# Swapping side chains on a minibinder for a GyrI-like protein

A phenylalanine juts from one helix of our target, a GyrI-like domain-containing protein from Aliiroseovarius sp., into a site that mixes greasy patches with acidic loops. Facing it is a helical minibinder of 68 residues.

Target sequence: MVALPSPEFVDAPARCFVGLSDRFTKDTVGKIPALYERFFQAQFCPEHGLCGALFGISYNSAPEGFDYAVAVEVTGNGAVPEGACRIGTVAGRYAVFRHRGPVMEIPQLFEAIFNDWMPGAGVELAEGPVFECYPEDPDCDASDEAGMVMRYEIWVPVKG

Starting binder: NEASEYFQEMWDSFPESMKRVFRRYLDENEDLDDEEFAWAFWRFIIRYLMRRFRRGGRFFDWLFEDDQ

Backbone model:
């Protein structure tokens, strides 16, 4: 059982990302890693890319499916590589859940956020993407459990 | 289906130490349905891929240029 950390509330501007994106359903989420594999194999390095983190961005969510992108943040309008796309996040308030643990726990954190924390805290989801941030972590290879422990953040847009 | 075939191929490529970590996770979480399993396993796969493509002992060396 994973314990949900207390969030930090952050006011963030609209942010711009460039990456690879595809649409997934509950029957095809098992192919999200293939998107990551393409990203890594391409040695993806967009113009004006910011160092320090990789992002997983969930957007255009509906009952039947959602878009998911593997991306890096960019500071301005530059060339978008062939086959890549630009994804933007919305300016506003975010609940930011910062955690260090085995990556298999991430779905449990999402469940805890949406099914327990948001109702319990009286917080409503705002429009816009929900995203994961995987910052550079020098201690990543020193992690236990065959390197499955890492630091990550879950950014949830919230009203108010 | 295609997701199941991908999972099997990735599992076959994992080092035994990684397989042990995931088996322990399954032992500790005995009641996963197919969807819950798929979500947990793909997170495991992406972490494996992050490690596989890492160079120079730094996470995402080819993406980040902090030594330049």
């Amino acid at each position: 059982m994973v314990a949900l950390p207390s969030p930090e509330f952050v006011d963030a501007p609209a942010r711009c990302f460039v990456g690879l994106s595809d649409r997934f359903t509950k029957d095809t989420v098992g192919k999200i890693p293939a998107l990551y594999e393409r990203f890594f194999q391409a040695q993806f390095c967009p113009e004006h890319g910011l160092c320090g983190a990789l992002f997983g961005i969930s957007y255009n969510s509906a009952p039947e499916g959602f878009d998911y992108a593997v991306a890096v943040e960019v500071t301005g309008n530059g060339a978008v590589p062939e086959g890549a796309c630009r994804i933007g996040t919305v300016a506003g308030r975010y609940a930011v859940f910062r955690h260090r643990g085995p990556v298999m726990e991430i779905p449990q954190l999402f469940e805890a956020i949406f099914n327990d924390w948001m109702p319990g805290a009286g917080v409503e989801l705002a429009e816009g993407p929900v995203f994961e941030c995987y910052p550079e972590d020098p201690d990543c290879d020193a992690s236990d459990e065959a390197g499955m422990v890492m630091r990550y953040e879950i950014w949830v847009p919230v009203k108010g | 289906n295609e997701a199941s075939e991908y999972f099997q191929e990735m599992w076959d490529s994992f080092p035994e130490s990684m397989k042990r970590v995931f088996r322990r996770y399954l032992d500790e979480n005995e009641d996963l349905d197919d969807e819950e399993f798929a979500w947990a396993f793909w997170r495991f796969i992406i972490r494996y891929l992050m490690r596989r493509f890492r160079r120079g002992g730094r996470f995402f060396d080819w993406l980040f240029e902090d030594d330049q």

That phenylalanine is target F40. Every swap below is in the binder, and each mutant is compared with the parent, the best design so far. All structures and outcomes are computed, and none has been confirmed by experiment.

1. Q: Before I order R43E/F44Y/L49M/E65Q, is it predicted to hurt binding? A: Yes, binding suffers. In the parent, binder R43 forms a salt bridge with target E132, while binder F44 and L49 cover patches around target M104 and F40. The mutant cannot be placed reliably. Repulsion from target E132 is plausible, but no swap is isolated.

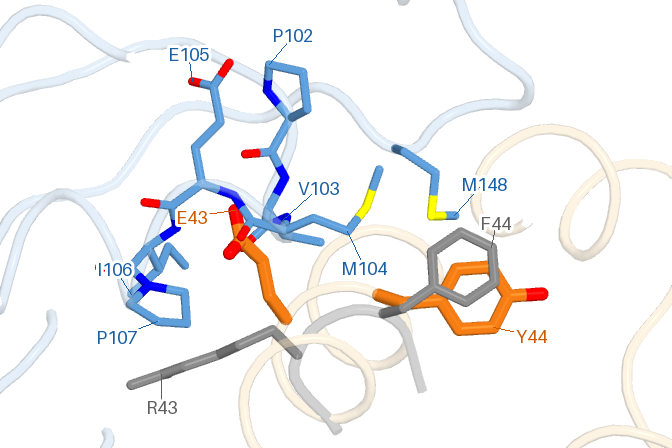
R43E/F44Y overlaid on the parent's pose near target M104, I106 and M148, with old side chains gray, new ones orange and target residues blue. In every panel, a dashed line is a polar contact in that particular model; the discussion ignores those that don't recur across predictions.

2. Q: Is predicted binding preserved in V21I/L49E? A: No, it's reduced. Binder V21 lies against target E145, and binder L49 against target P33, E37 and F40. The new pose is uncertain, but a glutamate probably fits poorly between nonpolar rings and another acid.

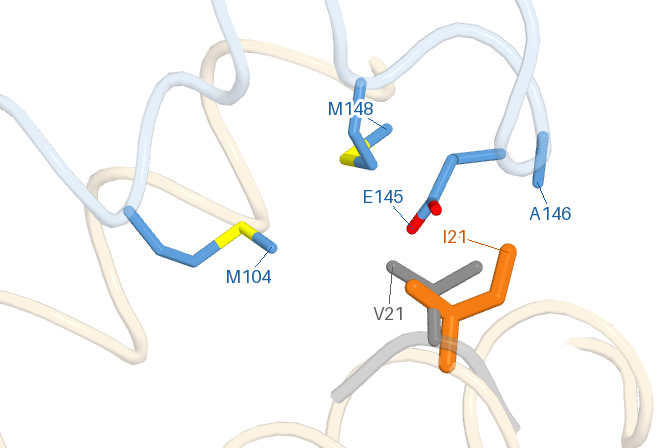
V21I overlaid on the parent's pose near target E145 and M148.

3. Q: If Y25W/W42Q were the only difference from the parent, would predicted binding stay the same? A: No, it would increase. Binder W25 keeps the contact with target M104. Binder Q42 gives up packing against target I32 and Y68 but hydrogen-bonds to the backbone of target V29. Elsewhere, binder R51 gains a salt bridge to target D144. Either swap could be responsible, and both carry forward.

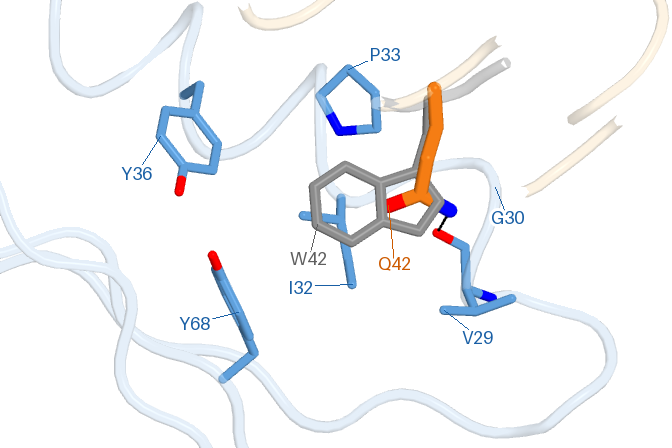
W42Q beside target V29, I32, P33 and Y68.

4. Q: Say we engineer in R43L/R55M/F64Y. Gain, loss or no real change? A: A predicted loss. Binder L43 still touches target V103, I106 and P107 but cannot bond to target E132 or Y134, so this spot may prefer some polarity. Binder Q42 also loses its hydrogen bond. New contacts from binder M55 and Y64, to target F40 and C51 respectively, apparently don't compensate.

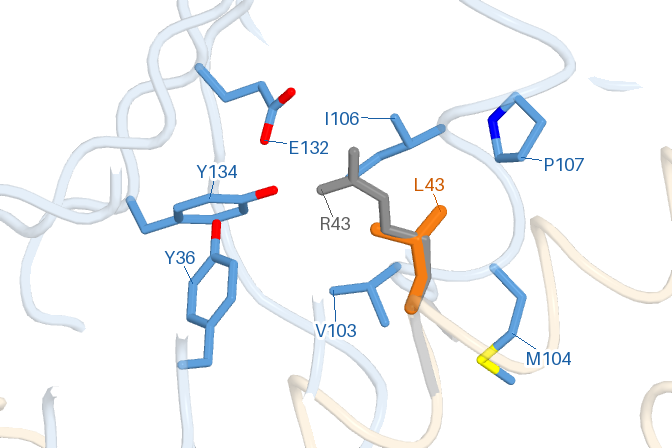
R43L among target V103, I106, E132 and Y134.

5. Q: Is A40K/F53L expected to increase affinity? A: No, a large decrease is expected. Binder A40 nestles against target M104, and binder F53 against target F40 and Q41. A long, charged lysine may not fit where alanine does, though without a trustworthy pose that remains a guess.

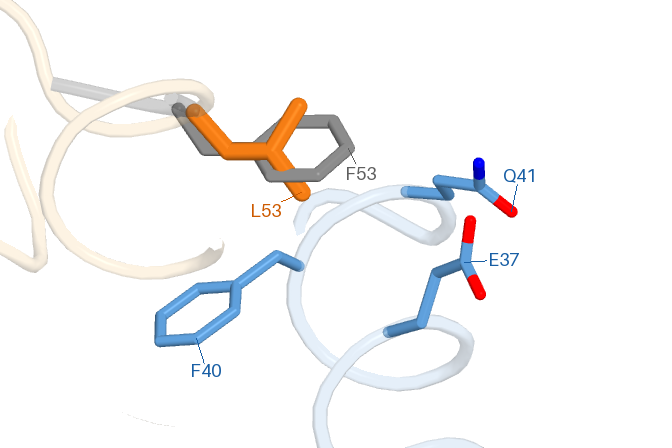
F53L near target E37, F40 and Q41.

6. Q: Before R52Q/R54S goes on the order sheet, does it hurt predicted binding? A: No, it's essentially neutral. Binder R52 and R54 lose their salt bridges to target E37 and D141, while binder F60 and F64 pick up contacts. The bridges may be worth little, or the gains may offset them. The parent stays.

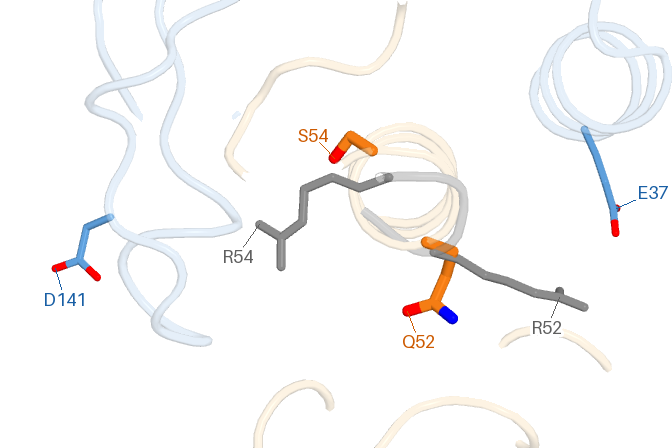
R52Q/R54S with target E37 and D141.

7. Q: Does modelled binding survive E2K/R43D/F64A? A: No, it falls sharply. Binder E2 only grazes target K31, and binder F64 has no stable partner. Suspicion therefore falls on placing an aspartate near target E132, although the mutant has no dependable pose to check.

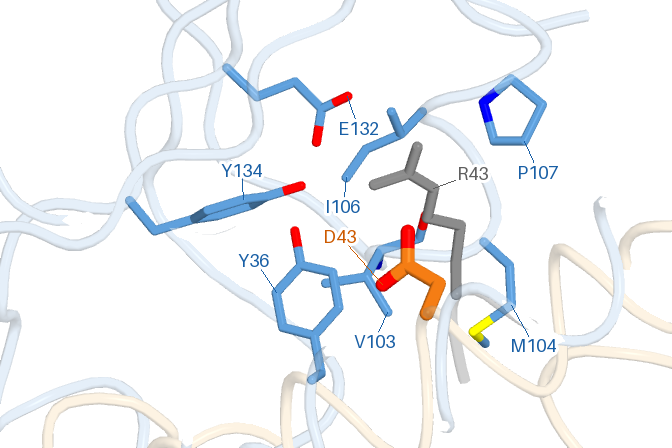
R43D overlaid on the parent's pose near target E132 and Y134.

8. Q: With R47V/F53M as the only change, would predicted binding remain the same? A: Yes, about the same. Binder V47 loses arginine's bonds to target D141 and G147 but still packs against target V103, M148 and M150, and binder M53 stays on target F40. Keeping the greasy contacts may be enough. Neither swap is kept.

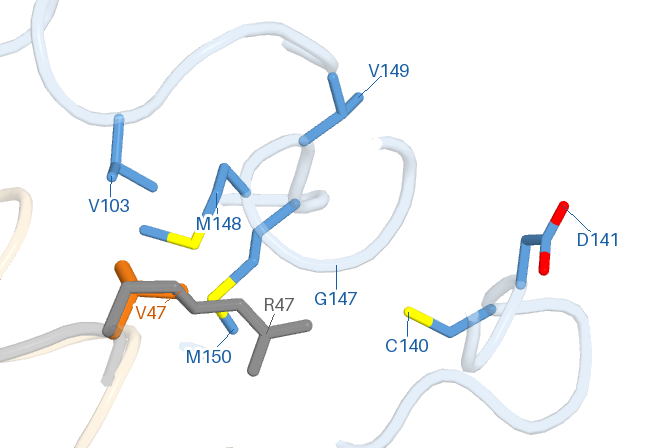
R47V among target V103, D141, M148 and M150.

9. Q: Suppose we build R20W/R43Q/F59H. Gain, loss or no real change? A: No real change is predicted, so the parent stands. Binder position 20 remains out of contact, and binder H59 lets go of target E136 and M150. Binder Q43 keeps its packing without bonding to target E132 or Y134, which suggests the salt bridge is dispensable.

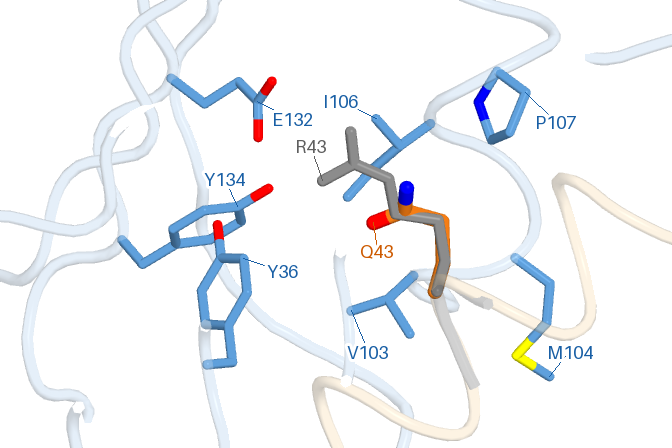
R43Q among target V103, I106, P107 and E132.

10. Q: Should we expect F44L/I45L/R52S/R55P to raise affinity? A: No, a large drop is expected. Binder L44 keeps target M148 but loses M104, binder L45 stays on target P33, and binder S52 drops the bridge to target E37. Binder P55 has no steady contact, but proline lacks a backbone hydrogen-bond donor and may disrupt the third helix, which supplies much of the interface.

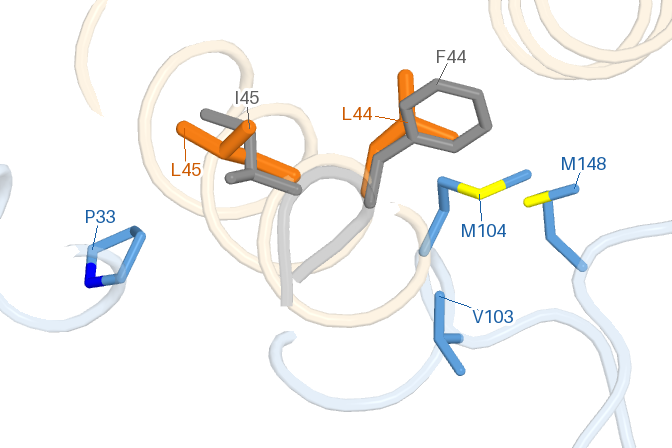
F44L/I45L with target P33, M104 and M148.

11. Q: Before I order R43E/M50F, will predicted binding suffer? A: Yes, badly. Binder M50 sits among target Y36, F40, Y134 and M150, where a rigid ring may not fit, and binder position 43 again brings an acid toward target E132. No reliable pose emerges, and either swap could be at fault.

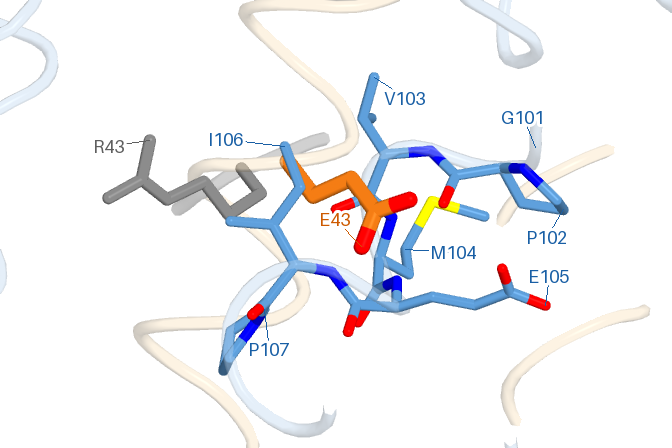
R43E overlaid on the parent's pose near target V103, I106 and P107.

12. Q: Is predicted binding preserved with F44I/R47E? A: No, it's reduced. Binder I44 retains target M104 and M148. Binder E47 keeps most of its packing and bonds to the backbone of target V103 and V149, but the salt bridges from binder positions 47 and 51 vanish. Negative charge probably sits poorly beside the loop carrying target D141 and D144.

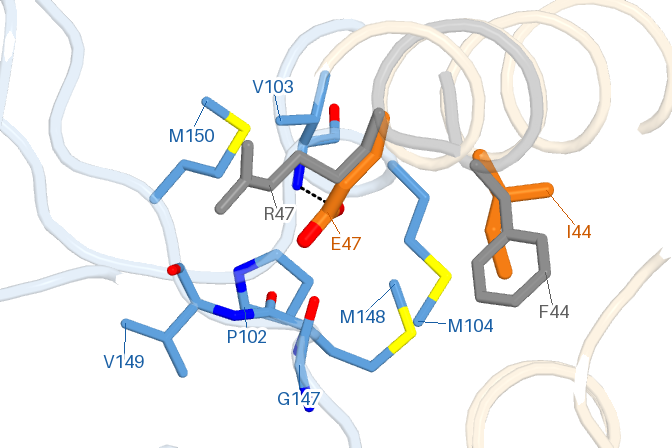
F44I/R47E among target V103, M104, M148 and V149.

13. Q: If only V21G/F60W/D66R changed, would predicted binding hold level? A: No, it would rise. Binder W60 reaches target F40, whereas the phenylalanine touches target L54. Binder G21 merely brushes target M148, and binder R66 finds no partner. Aromatic packing or a more positive charge near this acidic target could help. This mutant becomes the parent.

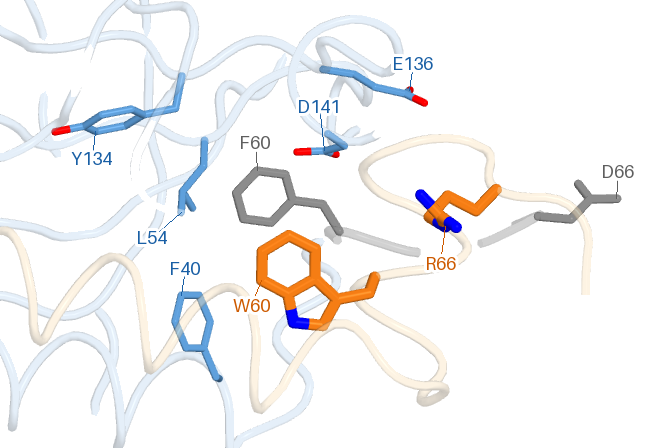
F60W/D66R with target F40, L54 and E136.

14. Q: Say we introduce G21F/F44L/F53A/R54K. Gain, loss or no real change? A: A predicted gain. Binder F21 spreads across target M104, G147 and M148 as binder L44 withdraws from target M104. Binder A53 still touches target F40, while binder K54 loses the bridge to target D141. The new ring may outweigh those trimmed contacts. All four swaps carry forward.

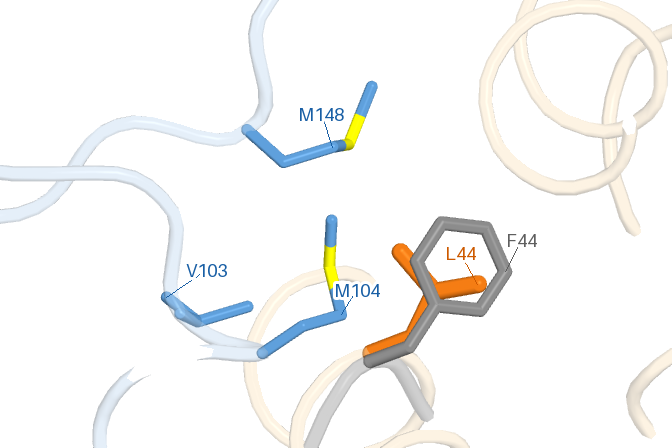
F44L beside target V103, M104 and M148.

15. Q: Is F21G/Q42N/R43Y expected to increase affinity? A: Yes, an increase is expected. Binder Y43 packs against target V103, I106 and P107 and hydrogen-bonds to target E132, plausibly suiting both the greasy and polar sides of this spot. Binder N42 keeps the backbone bond to target V29. Binder G21 surrenders the ring's packing, so bulk there seems optional. These swaps are kept.

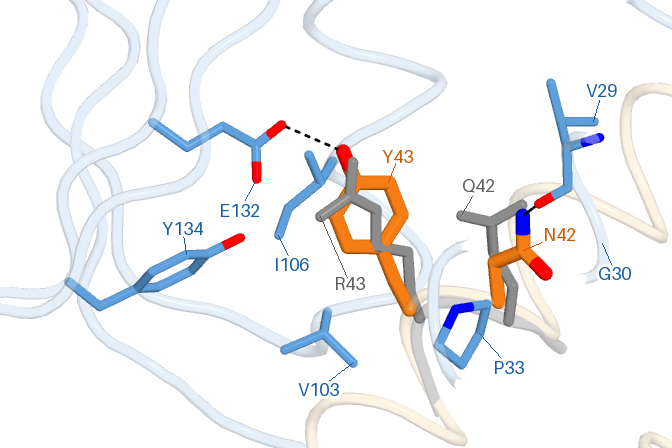
Q42N/R43Y with target V29, P33, I106 and E132.

16. Q: Before I order F7E/N42Q/M50Q/F64Y, is it predicted to hurt binding? A: Yes, severely. Binder E7 leaves target G30 and lands near the like-charged target E37. Binder Q50 trades packing against target F40, Y134 and M150 for a backbone bond to target P135. Binder Q42 lacks the bond to target V29, and binder Y64 loses steady contact. Repulsion and lost packing probably add up.

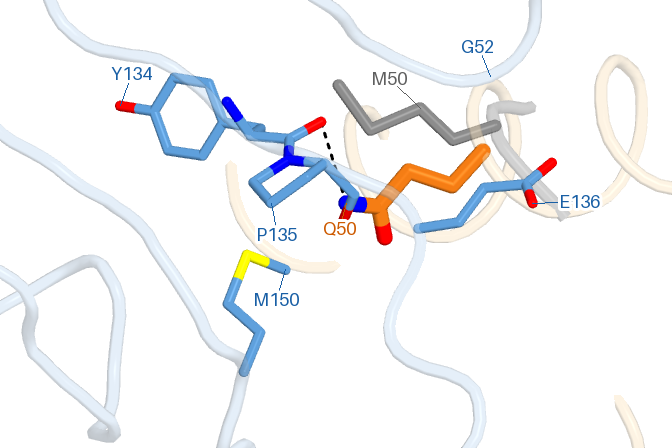
M50Q near target Y134, P135 and M150, with the parent overlaid on the mutant's pose.

The best design overall is mutant 15, predicted to bind far better than the start and modelled with a confident interface. Its net changes are Y25W/V21G/W42N/R43Y/F44L/F53A/R54K/F60W/D66R.

Final binder: NEASEYFQEMWDSFPESMKRGFRRWLDENEDLDDEEFAWAFNYLIIRYLMRRAKRGGRFWDWLFERDQ

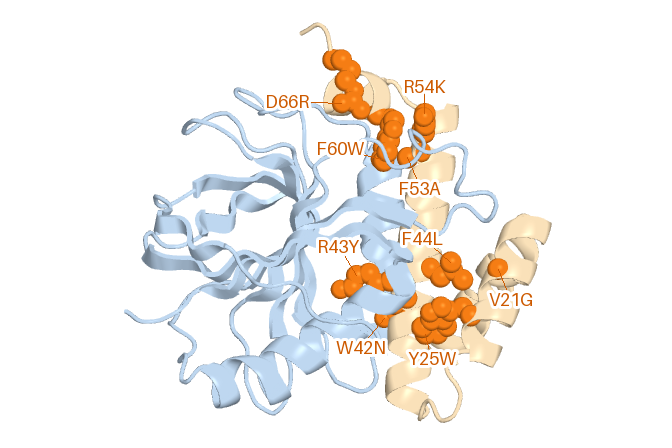
The final complex, with the target pale blue, the binder pale orange and side chains that differ from the start as orange spheres.

So what does this target want? The swaps come in groups, so preferences at single positions are inferences. The predictions favor a hydrophobic face on the binder's third helix: W39 against target V29 and F66, I46 and L49 around target P33, and a flexible M50 against target F40, Y134 and M150. Binder W25, a small A40 and L44 cover target M104, while aromatic binder residues F59 and W60 close around target F40.

Among polar contacts, they favor an amide at binder position 42 bonding to the backbone of target V29, a side chain at binder 43 that packs well and has a polar tip, such as tyrosine, and positive charge at binder 47 and 54 facing the acidic loop, though individual salt bridges appear expendable. They disfavor mutants with acids at binder positions 7, 43, 47 or 49, lysine at 40, phenylalanine or glutamine at 50, or proline at 55 in the third helix.